# Fitting a nanobody to a winged helix DNA-binding protein

How do you grip a surface that is both greasy and charged? Our target, a winged helix DNA-binding protein from Actinomycetota, offers a mostly helical site where leucines, valines and alanines lie among glutamates. A binder must cover the nonpolar patches while leaving the carboxylates either water or a partner.

The target sequence is: MSDADRHPLADLDETVHQRARLGILAVLVEHEEADFTRLKRALGLTDGNLGRHLEVLVDAGHVELRKGSDGRRARTWARITPQGERALAAEVDLLRRLLRLSDPPRPAEPSHTRGEHR

Our starting nanobody is: EVQLVESGGGLVQPGRSLTLSCAASGFTRVGYPMGWYRQAPGKQRELVAAIGILGSNYADSVKGRFTISRDNAKNSIYLQMNSLRPEDTALYYCAIAKGRGQIYIFEADYAYWGQGTQVTVSS

Predicted complex (target, then binder):
């Protein structure tokens, strides 16, 4: 059976299609780099939960981590990679196609400014 | 290396529609926003619309009339221009931002530019 027989959702990337990990990638694509504390606060995650999700994204090649210091404490910064950008774009494209399949052009119009902050 | 080629401009009557296309070559980073700027005679270039991974931004003067879209497989962006008005007359440029993520509204934030395609809206 070829992949052409599969529902579009069968092609979802489960590394990206997870609440925390999608959120991490979305924050990082909007902000060149973010440290651990900023990501926790933005996404409402515990230290352990965030660390595990970042590890999955690093292992997949979607995120890079670097360590540094702000003069008092070690800090970890995360940044989205070009591969991560492509993975996020593919996720967004697939979701947009799914919404069009389920409701011909009538969900609320896509926002004109997807870059609006929340 | 990086080239941006606009097409689809022309002379149209007020109220008509036109679709602009921009094909990029030598550039494959989808995380960098792309956009359309326009320059009317004697004026500065101004943002028309820009698109990133998570969404798009429009100048107030074109909201509801123009729609930007992107086809990542073809490295192309498009501008659907409906309900054209004489004040839309301008040279329309395609551009790629210097940085990723944010949709940038200032001309200085864009690194690569096309040669432009002329749109003239006149009776």
């Amino acid at each position: 059976m070829s992949d052409a027989d599969r529902h579009p959702l069968a092609d979802l990337d489960e590394t990206v299609h997870q609440r925390a990990r999608l959120g991490i990638l979305a924050v990082l694509v909007e902000h060149e780099e973010a440290d651990f504390t900023r990501l926790k606060r933005a996404l409402g995650l515990t230290d352990g939960n965030l660390g595990r999700h970042l590890e999955v994204l690093v292992d997949a090649g979607h995120v890079e981590l670097r360590k540094g210091s702000d003069g008092r404490r070690a800090r970890t910064w995360a940044r989205i990679t070009p591969q991560g950008e492509r993975a996020l774009a593919a996720e967004v494209d697939l979701l947009r196609r799914l919404l069009r399949l389920s409701d011909p052009p009538r969900p609320a119009e896509p926002s004109h400014t997807r870059g609006e902050h929340r | 290396e990086v080239q941006l080629v606009e097409s689809g401009g022309g002379l149209v009557q007020p109220g008509r529609s036109l679709t602009l296309s921009c094909a990029a070559s030598g550039f494959t980073r989808v995380g960098y926003p792309m956009g359309w700027y326009r320059q009317a005679p004697g004026k500065q270039r101004e943002l028309v619309a820009a698109i990133g991974i998570l969404g798009s931004n429009y100048a107030d003067s074109v909201k509801g009339r123009f729609t930007i879209s992107r086809d990542n497989a073809k490295n192309s962006i498009y501008l659907q221009m409906n309900s054209l008005r004489p004040e839309d007359t301008a040279l329309y440029y395609c551009a790629i931002a210097k940085g990723r993520g944010q949709i940038y509204i200032f001309e200085a934030d864009y690194a690569y530019w096309g040669q432009g395609t002329q749109v003239t809206v006149s009776s």

Every structure and binding effect here is computed, and nothing has been measured. Residues are numbered sequentially along each chain, without an antibody scheme. We compare each design with the parent sequence, meaning the best so far.

## CDR3 and its surroundings

We begin with p.Ser56Thr/p.Gln102Arg/p.Ala108Ser. In CDR3, Gln102 grazes target Glu30, while Ala108, like Ser56 in CDR2, makes no lasting contact. So modified, the nanobody is predicted to bind about as before. Its Arg102 still only brushes that glutamate, so the added charge apparently goes unused. We keep the parent sequence.

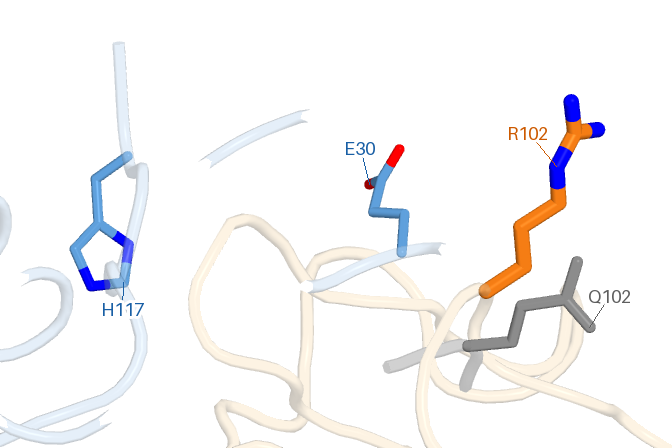
Here is p.Gln102Arg with target Glu30 and His117, the old side chain in gray, the new in orange and target residues in blue. Here and below, any dashes link polar atoms that lie close in one sampled model; only those that persist from model to model count as bonds in the text.

Now take p.Arg29Lys/p.Tyr58Ser/p.Arg100Tyr. Arg29, in CDR1, rests against target Pro82, and Arg100, in CDR3, against target Ile80; both form salt bridges with target Glu85. Tyr58, in CDR2, has no regular partner. Assuming the binder acquires these replacements, the complex is expected to be far less stable. No reliable placement emerges. Losing both arginines may loosen the hold on the glutamate, but we cannot separate the three effects.

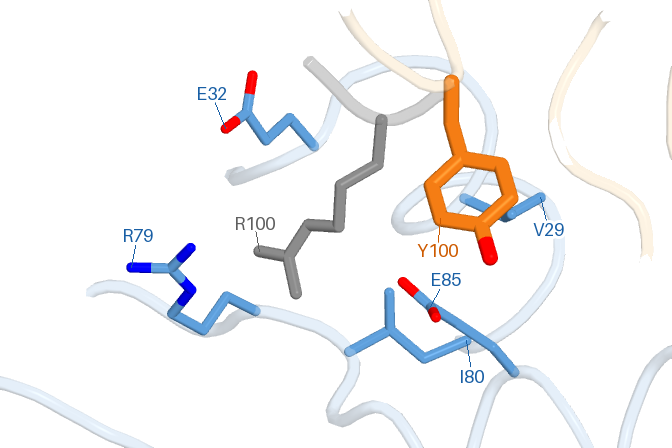
The replacement p.Arg100Tyr appears with target Val29, Glu32, Arg79, Ile80 and Glu85.

Next comes p.Arg100Ser alone. Besides those contacts, binder Arg100 hydrogen-bonds to the backbone of target Glu32 and Ile80, and sits near the positive target Arg79. Introduced into this binder, serine is a predicted improvement for binding. The nanobody shifts, and its Ser100 just skims target Val29, Glu32, Ile80 and Glu85. Perhaps relief from charge repulsion outweighs the lost bonds. We carry Ser100 forward.

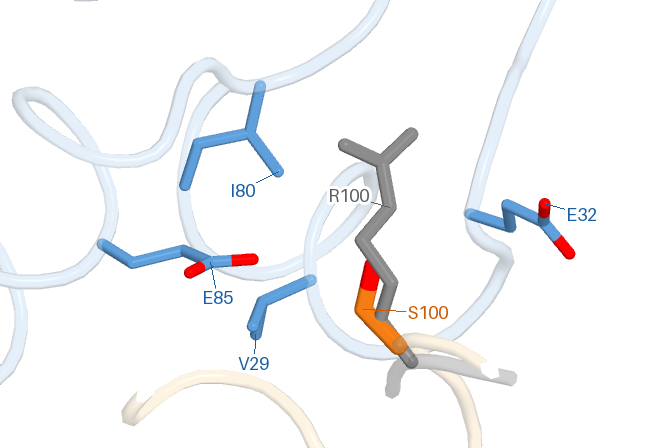
For p.Arg100Ser, the old binder is laid onto the new pose beside target Val29, Glu32, Ile80 and Glu85.

## The loops around target Glu85

Consider p.Arg29Asn, at the CDR1 residue that touches target Pro82 and pairs with target Glu85. Relative to the parent sequence, predicted affinity is sharply lowered, and the binder's position becomes uncertain. Asparagine is short and neutral, so the likely cost is the salt bridge. We keep the arginine.

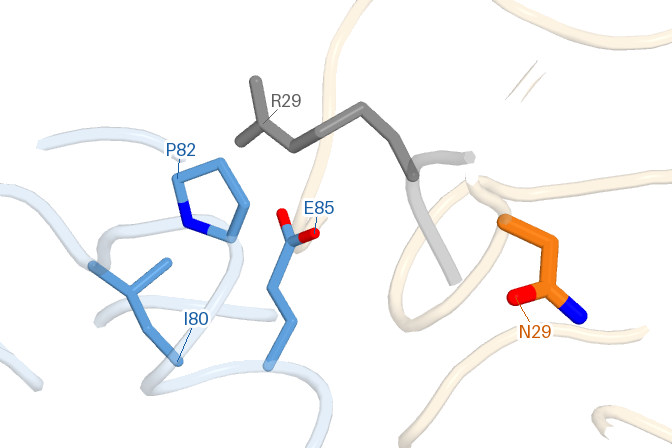
The p.Arg29Asn variant is laid onto the earlier pose, with target Ile80, Pro82 and Glu85.

The design p.Arg29Tyr/p.Ile53Val/p.Gly101Lys alters all three loops. Alongside that same arginine, it replaces CDR2's Ile53, which lies against target Glu85, Leu88 and Ala89, and CDR3's Gly101, whose backbone hydrogen-bonds to that of target Val29. Applied to the parent sequence, it strongly disfavors modelled binding. No dependable arrangement appears, plausibly because several contacts are disturbed together, and we set it aside.

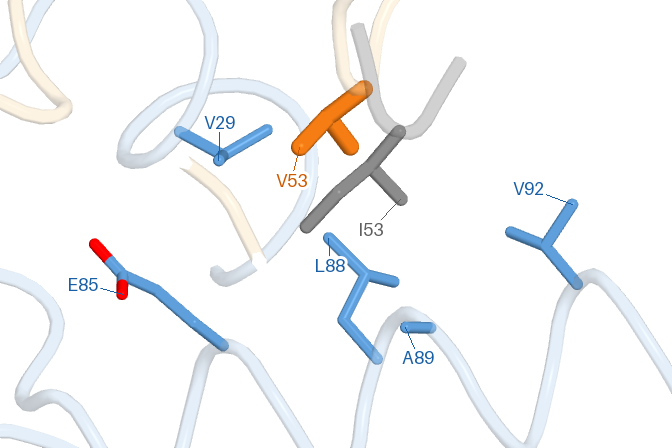
Overlaid on the earlier pose, p.Ile53Val appears with target Val29, Glu85, Leu88, Ala89 and Val92.

With p.Ser100Leu, we return to the CDR3 serine that skims target Val29, Glu32, Ile80 and Glu85. The nanobody is now predicted to bind more readily. It shifts again, settling Leu100 against target Glu32 and Glu85. Glutamates have nonpolar methylene groups behind their charged tips, and leucine probably covers these without bringing a positive charge back near target Arg79. Leu100 joins the parent sequence.

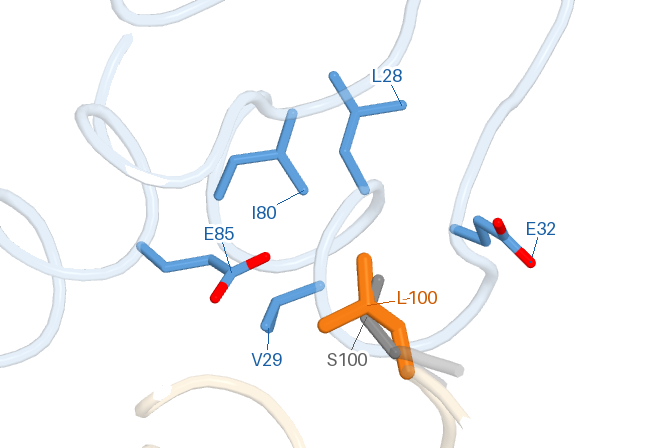
The replacement p.Ser100Leu appears with target Leu28, Val29, Glu32, Ile80 and Glu85.

## CDR1 and CDR2 against the helices

Now take p.Arg29Lys/p.Val30Ile/p.Ile53Val. Binder Arg29 holds its salt bridge, binder Val30 leans on target Glu85 and Arg86, and binder Ile53 now also reaches target Val92. Assuming these replacements are made, the modelled complex is much less stable, with no trustworthy geometry. Each preserves chemical character, which suggests that reach or shape matters at one or more of these positions. The parent sequence stands.

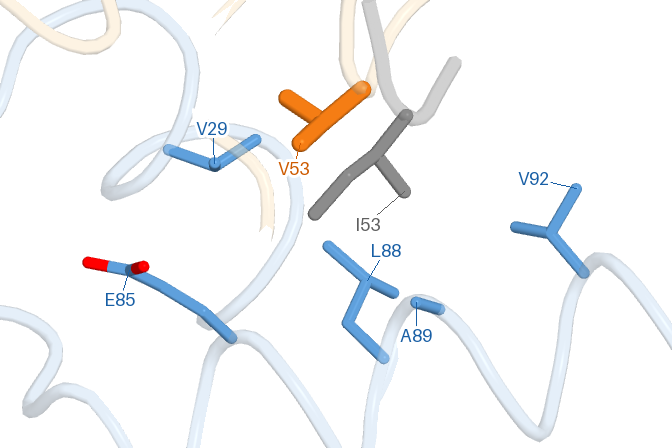
This design's p.Ile53Val is laid onto the earlier pose, with target Val29, Glu85, Leu88, Ala89 and Val92.

The design p.Arg29Tyr/p.Val30Asn/p.Ile53Lys changes the same three residues, all in contact with target Glu85. Introduced together, they are a large predicted setback for binding, leaving the interface unresolved. Removing a salt bridge while making two nonpolar contacts polar could explain that. We adopt none of them.

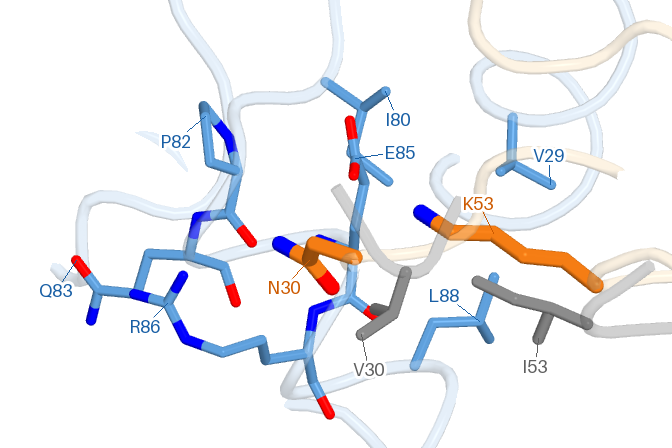
Here p.Val30Asn/p.Ile53Lys is overlaid on the earlier pose, with target residues including Pro82, Glu85, Arg86 and Leu88.

Consider p.Arg29Gly/p.Ile53Asp/p.Leu54Met. The first two positions meet target Glu85, while CDR2's Leu54 nestles against target Ala26, Val29 and Glu30. Computed affinity falls far below that of the parent sequence, which we retain. No clear binding mode remains. Glycine cannot form the salt bridge, and aspartate may repel target Glu85, though neither effect is isolated.

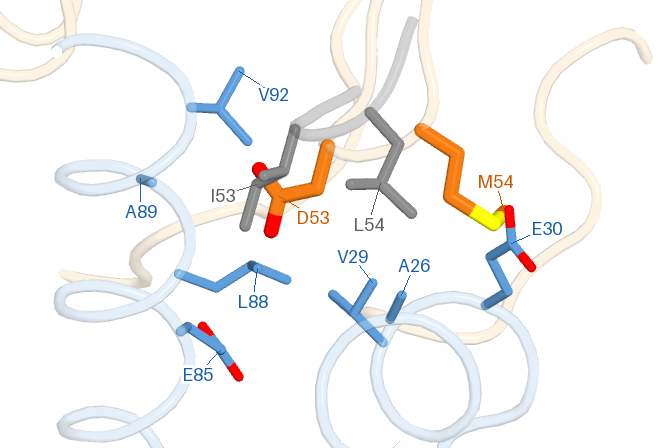
On the earlier pose, p.Ile53Asp/p.Leu54Met appears with target residues including Ala26, Val29, Glu85 and Leu88.

Next is p.Arg29Met, again at the contact with target Pro82 and Glu85. Applied to the parent sequence, it heavily disfavors predicted binding, and the nanobody cannot be placed reliably. Methionine is long and flexible, yet fares like asparagine, suggesting that a nonpolar stem cannot stand in for arginine's charged tip. Arginine stays.

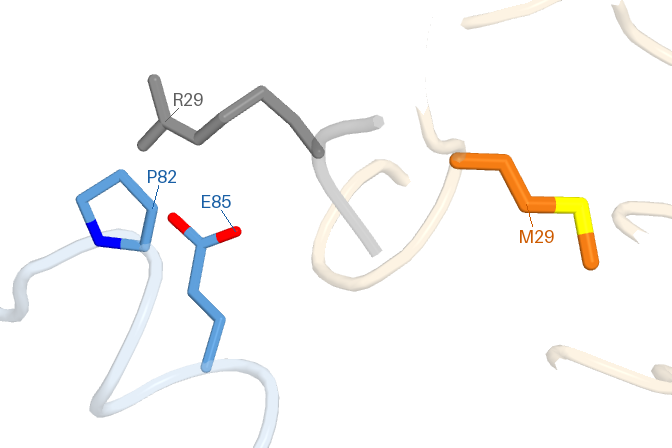
The p.Arg29Met variant is laid onto the earlier pose, with target Pro82 and Glu85.

The design p.Arg29Gly/p.Gly31Tyr/p.Ile53Pro involves three partners of target Glu85, including CDR1's Gly31, which hydrogen-bonds to it through the backbone. So altered, the nanobody is expected to bind far less readily. Its orientation is undetermined. Beyond the missing salt bridge, tyrosine may crowd CDR1 and proline may distort CDR2. We keep the parent sequence.

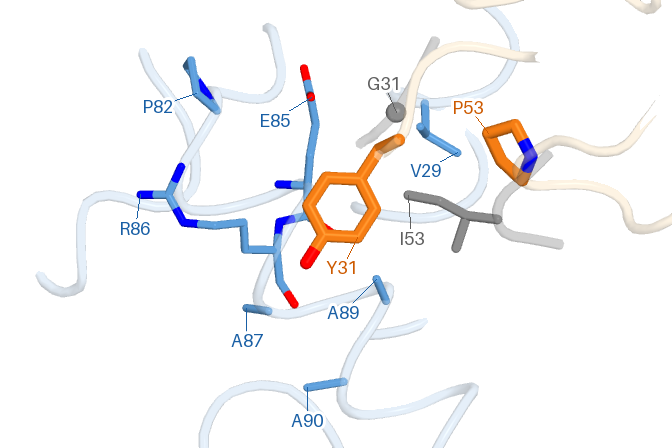
Here p.Gly31Tyr/p.Ile53Pro is overlaid on the earlier pose, with target residues including Pro82, Glu85, Arg86 and Ala89.

Now take p.Leu54Met alone, at the contact with target Ala26, Val29 and Glu30. Assuming the binder acquires it, the complex is predicted to be far less stable. The nanobody moves, and its Met54 has no lasting hold on the target. Both side chains are hydrophobic, so leucine's branched shape probably matters, and we retain it.

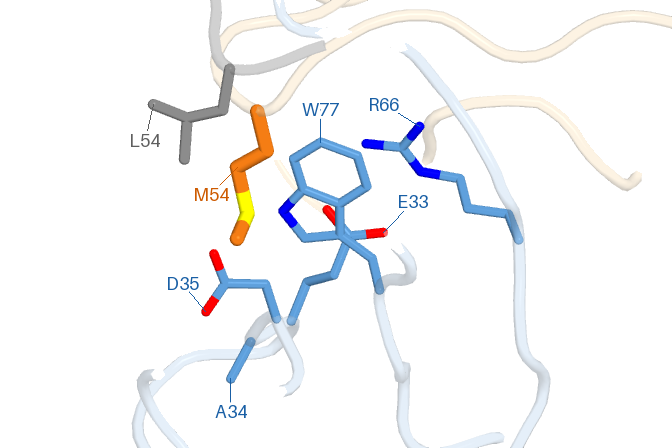
For p.Leu54Met, the old binder is laid onto the new pose, with target Glu33, Ala34, Asp35, Arg66 and Trp77.

## CDR3 beside target Glu30 and Glu32

Within CDR3, we turn to p.Gln102Arg/p.Tyr104Ala/p.Ala108Ser. Binder Gln102 by now rests against target Glu30, while binder Tyr104 and Ala108 lack steady partners. Introduced into this binder, the trio improves predicted binding, and we carry all three forward.

Binder Arg102 keeps that contact and adds a hydrogen bond between its backbone and that of target Glu30, while binder Arg29 gains packing against target Glu85. The loop may simply sit better. Two of these replacements were in our neutral first design, so the difference could involve Ala104, the Leu100 background or the absence of Thr56 in the binder.

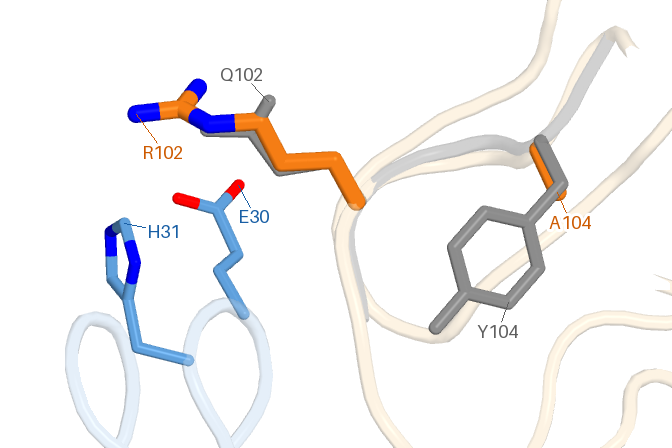
The replacements p.Gln102Arg/p.Tyr104Ala appear with target Glu30 and His31.

Consider p.Leu100Arg, where leucine currently touches target Val29, Glu32 and Glu85. Relative to the parent sequence, predicted affinity is lowered. Arginine forms salt bridges with both glutamates and contacts target Ile80, but again approaches target Arg79. The binder shifts, losing its Gly101 backbone bond and the extra packing of its Arg29. The salt bridges apparently do not repay those costs, so leucine stays.

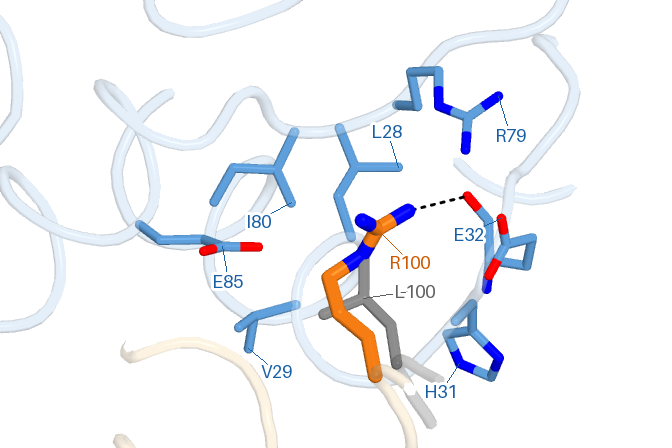
The replacement p.Leu100Arg appears with target residues including Val29, Glu32, Arg79, Ile80 and Glu85.

With p.Arg102Tyr, we change the residue that lies against target Glu30 and bonds to its backbone. Applied to the parent sequence, this greatly disfavors computed binding. No convincing complex emerges, so contacts cannot tell us why, though a rigid, neutral ring may suit this acidic edge less than flexible glutamine or arginine. We keep arginine.

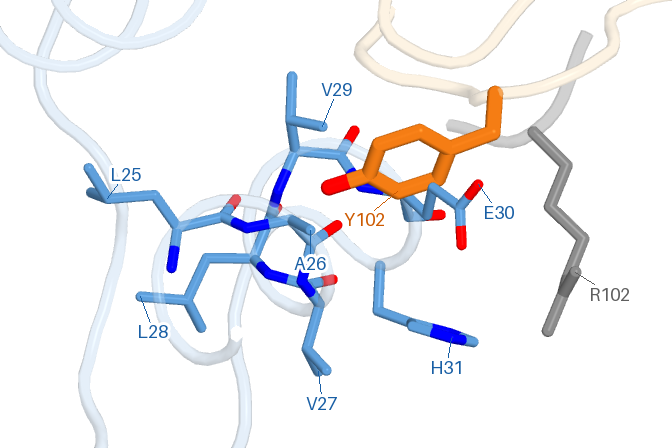
The p.Arg102Tyr variant is laid onto the earlier pose, with target Leu25 through His31.

## The whole interface

The best design carries p.Arg100Leu/p.Gln102Arg/p.Tyr104Ala/p.Ala108Ser. It is predicted to bind far better than the start, through a confidently modelled interface.

Its sequence is: EVQLVESGGGLVQPGRSLTLSCAASGFTRVGYPMGWYRQAPGKQRELVAAIGILGSNYADSVKGRFTISRDNAKNSIYLQMNSLRPEDTALYYCAIAKGLGRIAIFESDYAYWGQGTQVTVSS

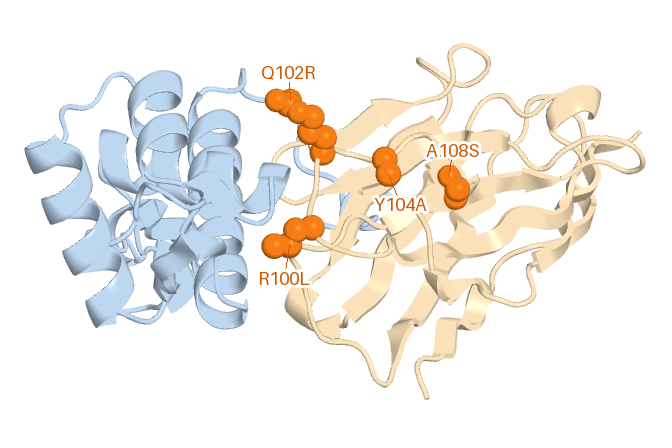
The whole final complex shows the target in pale blue, the binder in pale orange and side chains that differ from the start as orange spheres.

So what does this target want? In CDR1, the predictions favor Arg29, paired with target Glu85, and in CDR2, branched Leu54 against target Ala26, Val29 and Glu30. They also support keeping the binder's nonpolar Val30 and Ile53 and its small Gly31, though these are only ever replaced together with its Arg29.

In CDR3, they favor uncharged, aliphatic leucine at position 100, followed by Gly101 and Arg102 bonding to the backbone of target Val29 and Glu30. Binder Ala104 and Ser108 accompany the predicted gain without steady contacts of their own.

They argue against giving up the binder's Arg29, and against methionine at its position 54, tyrosine at 102 or arginine at 100. Even among so many glutamates, a positive charge is favored only where its other neighbors suit it too.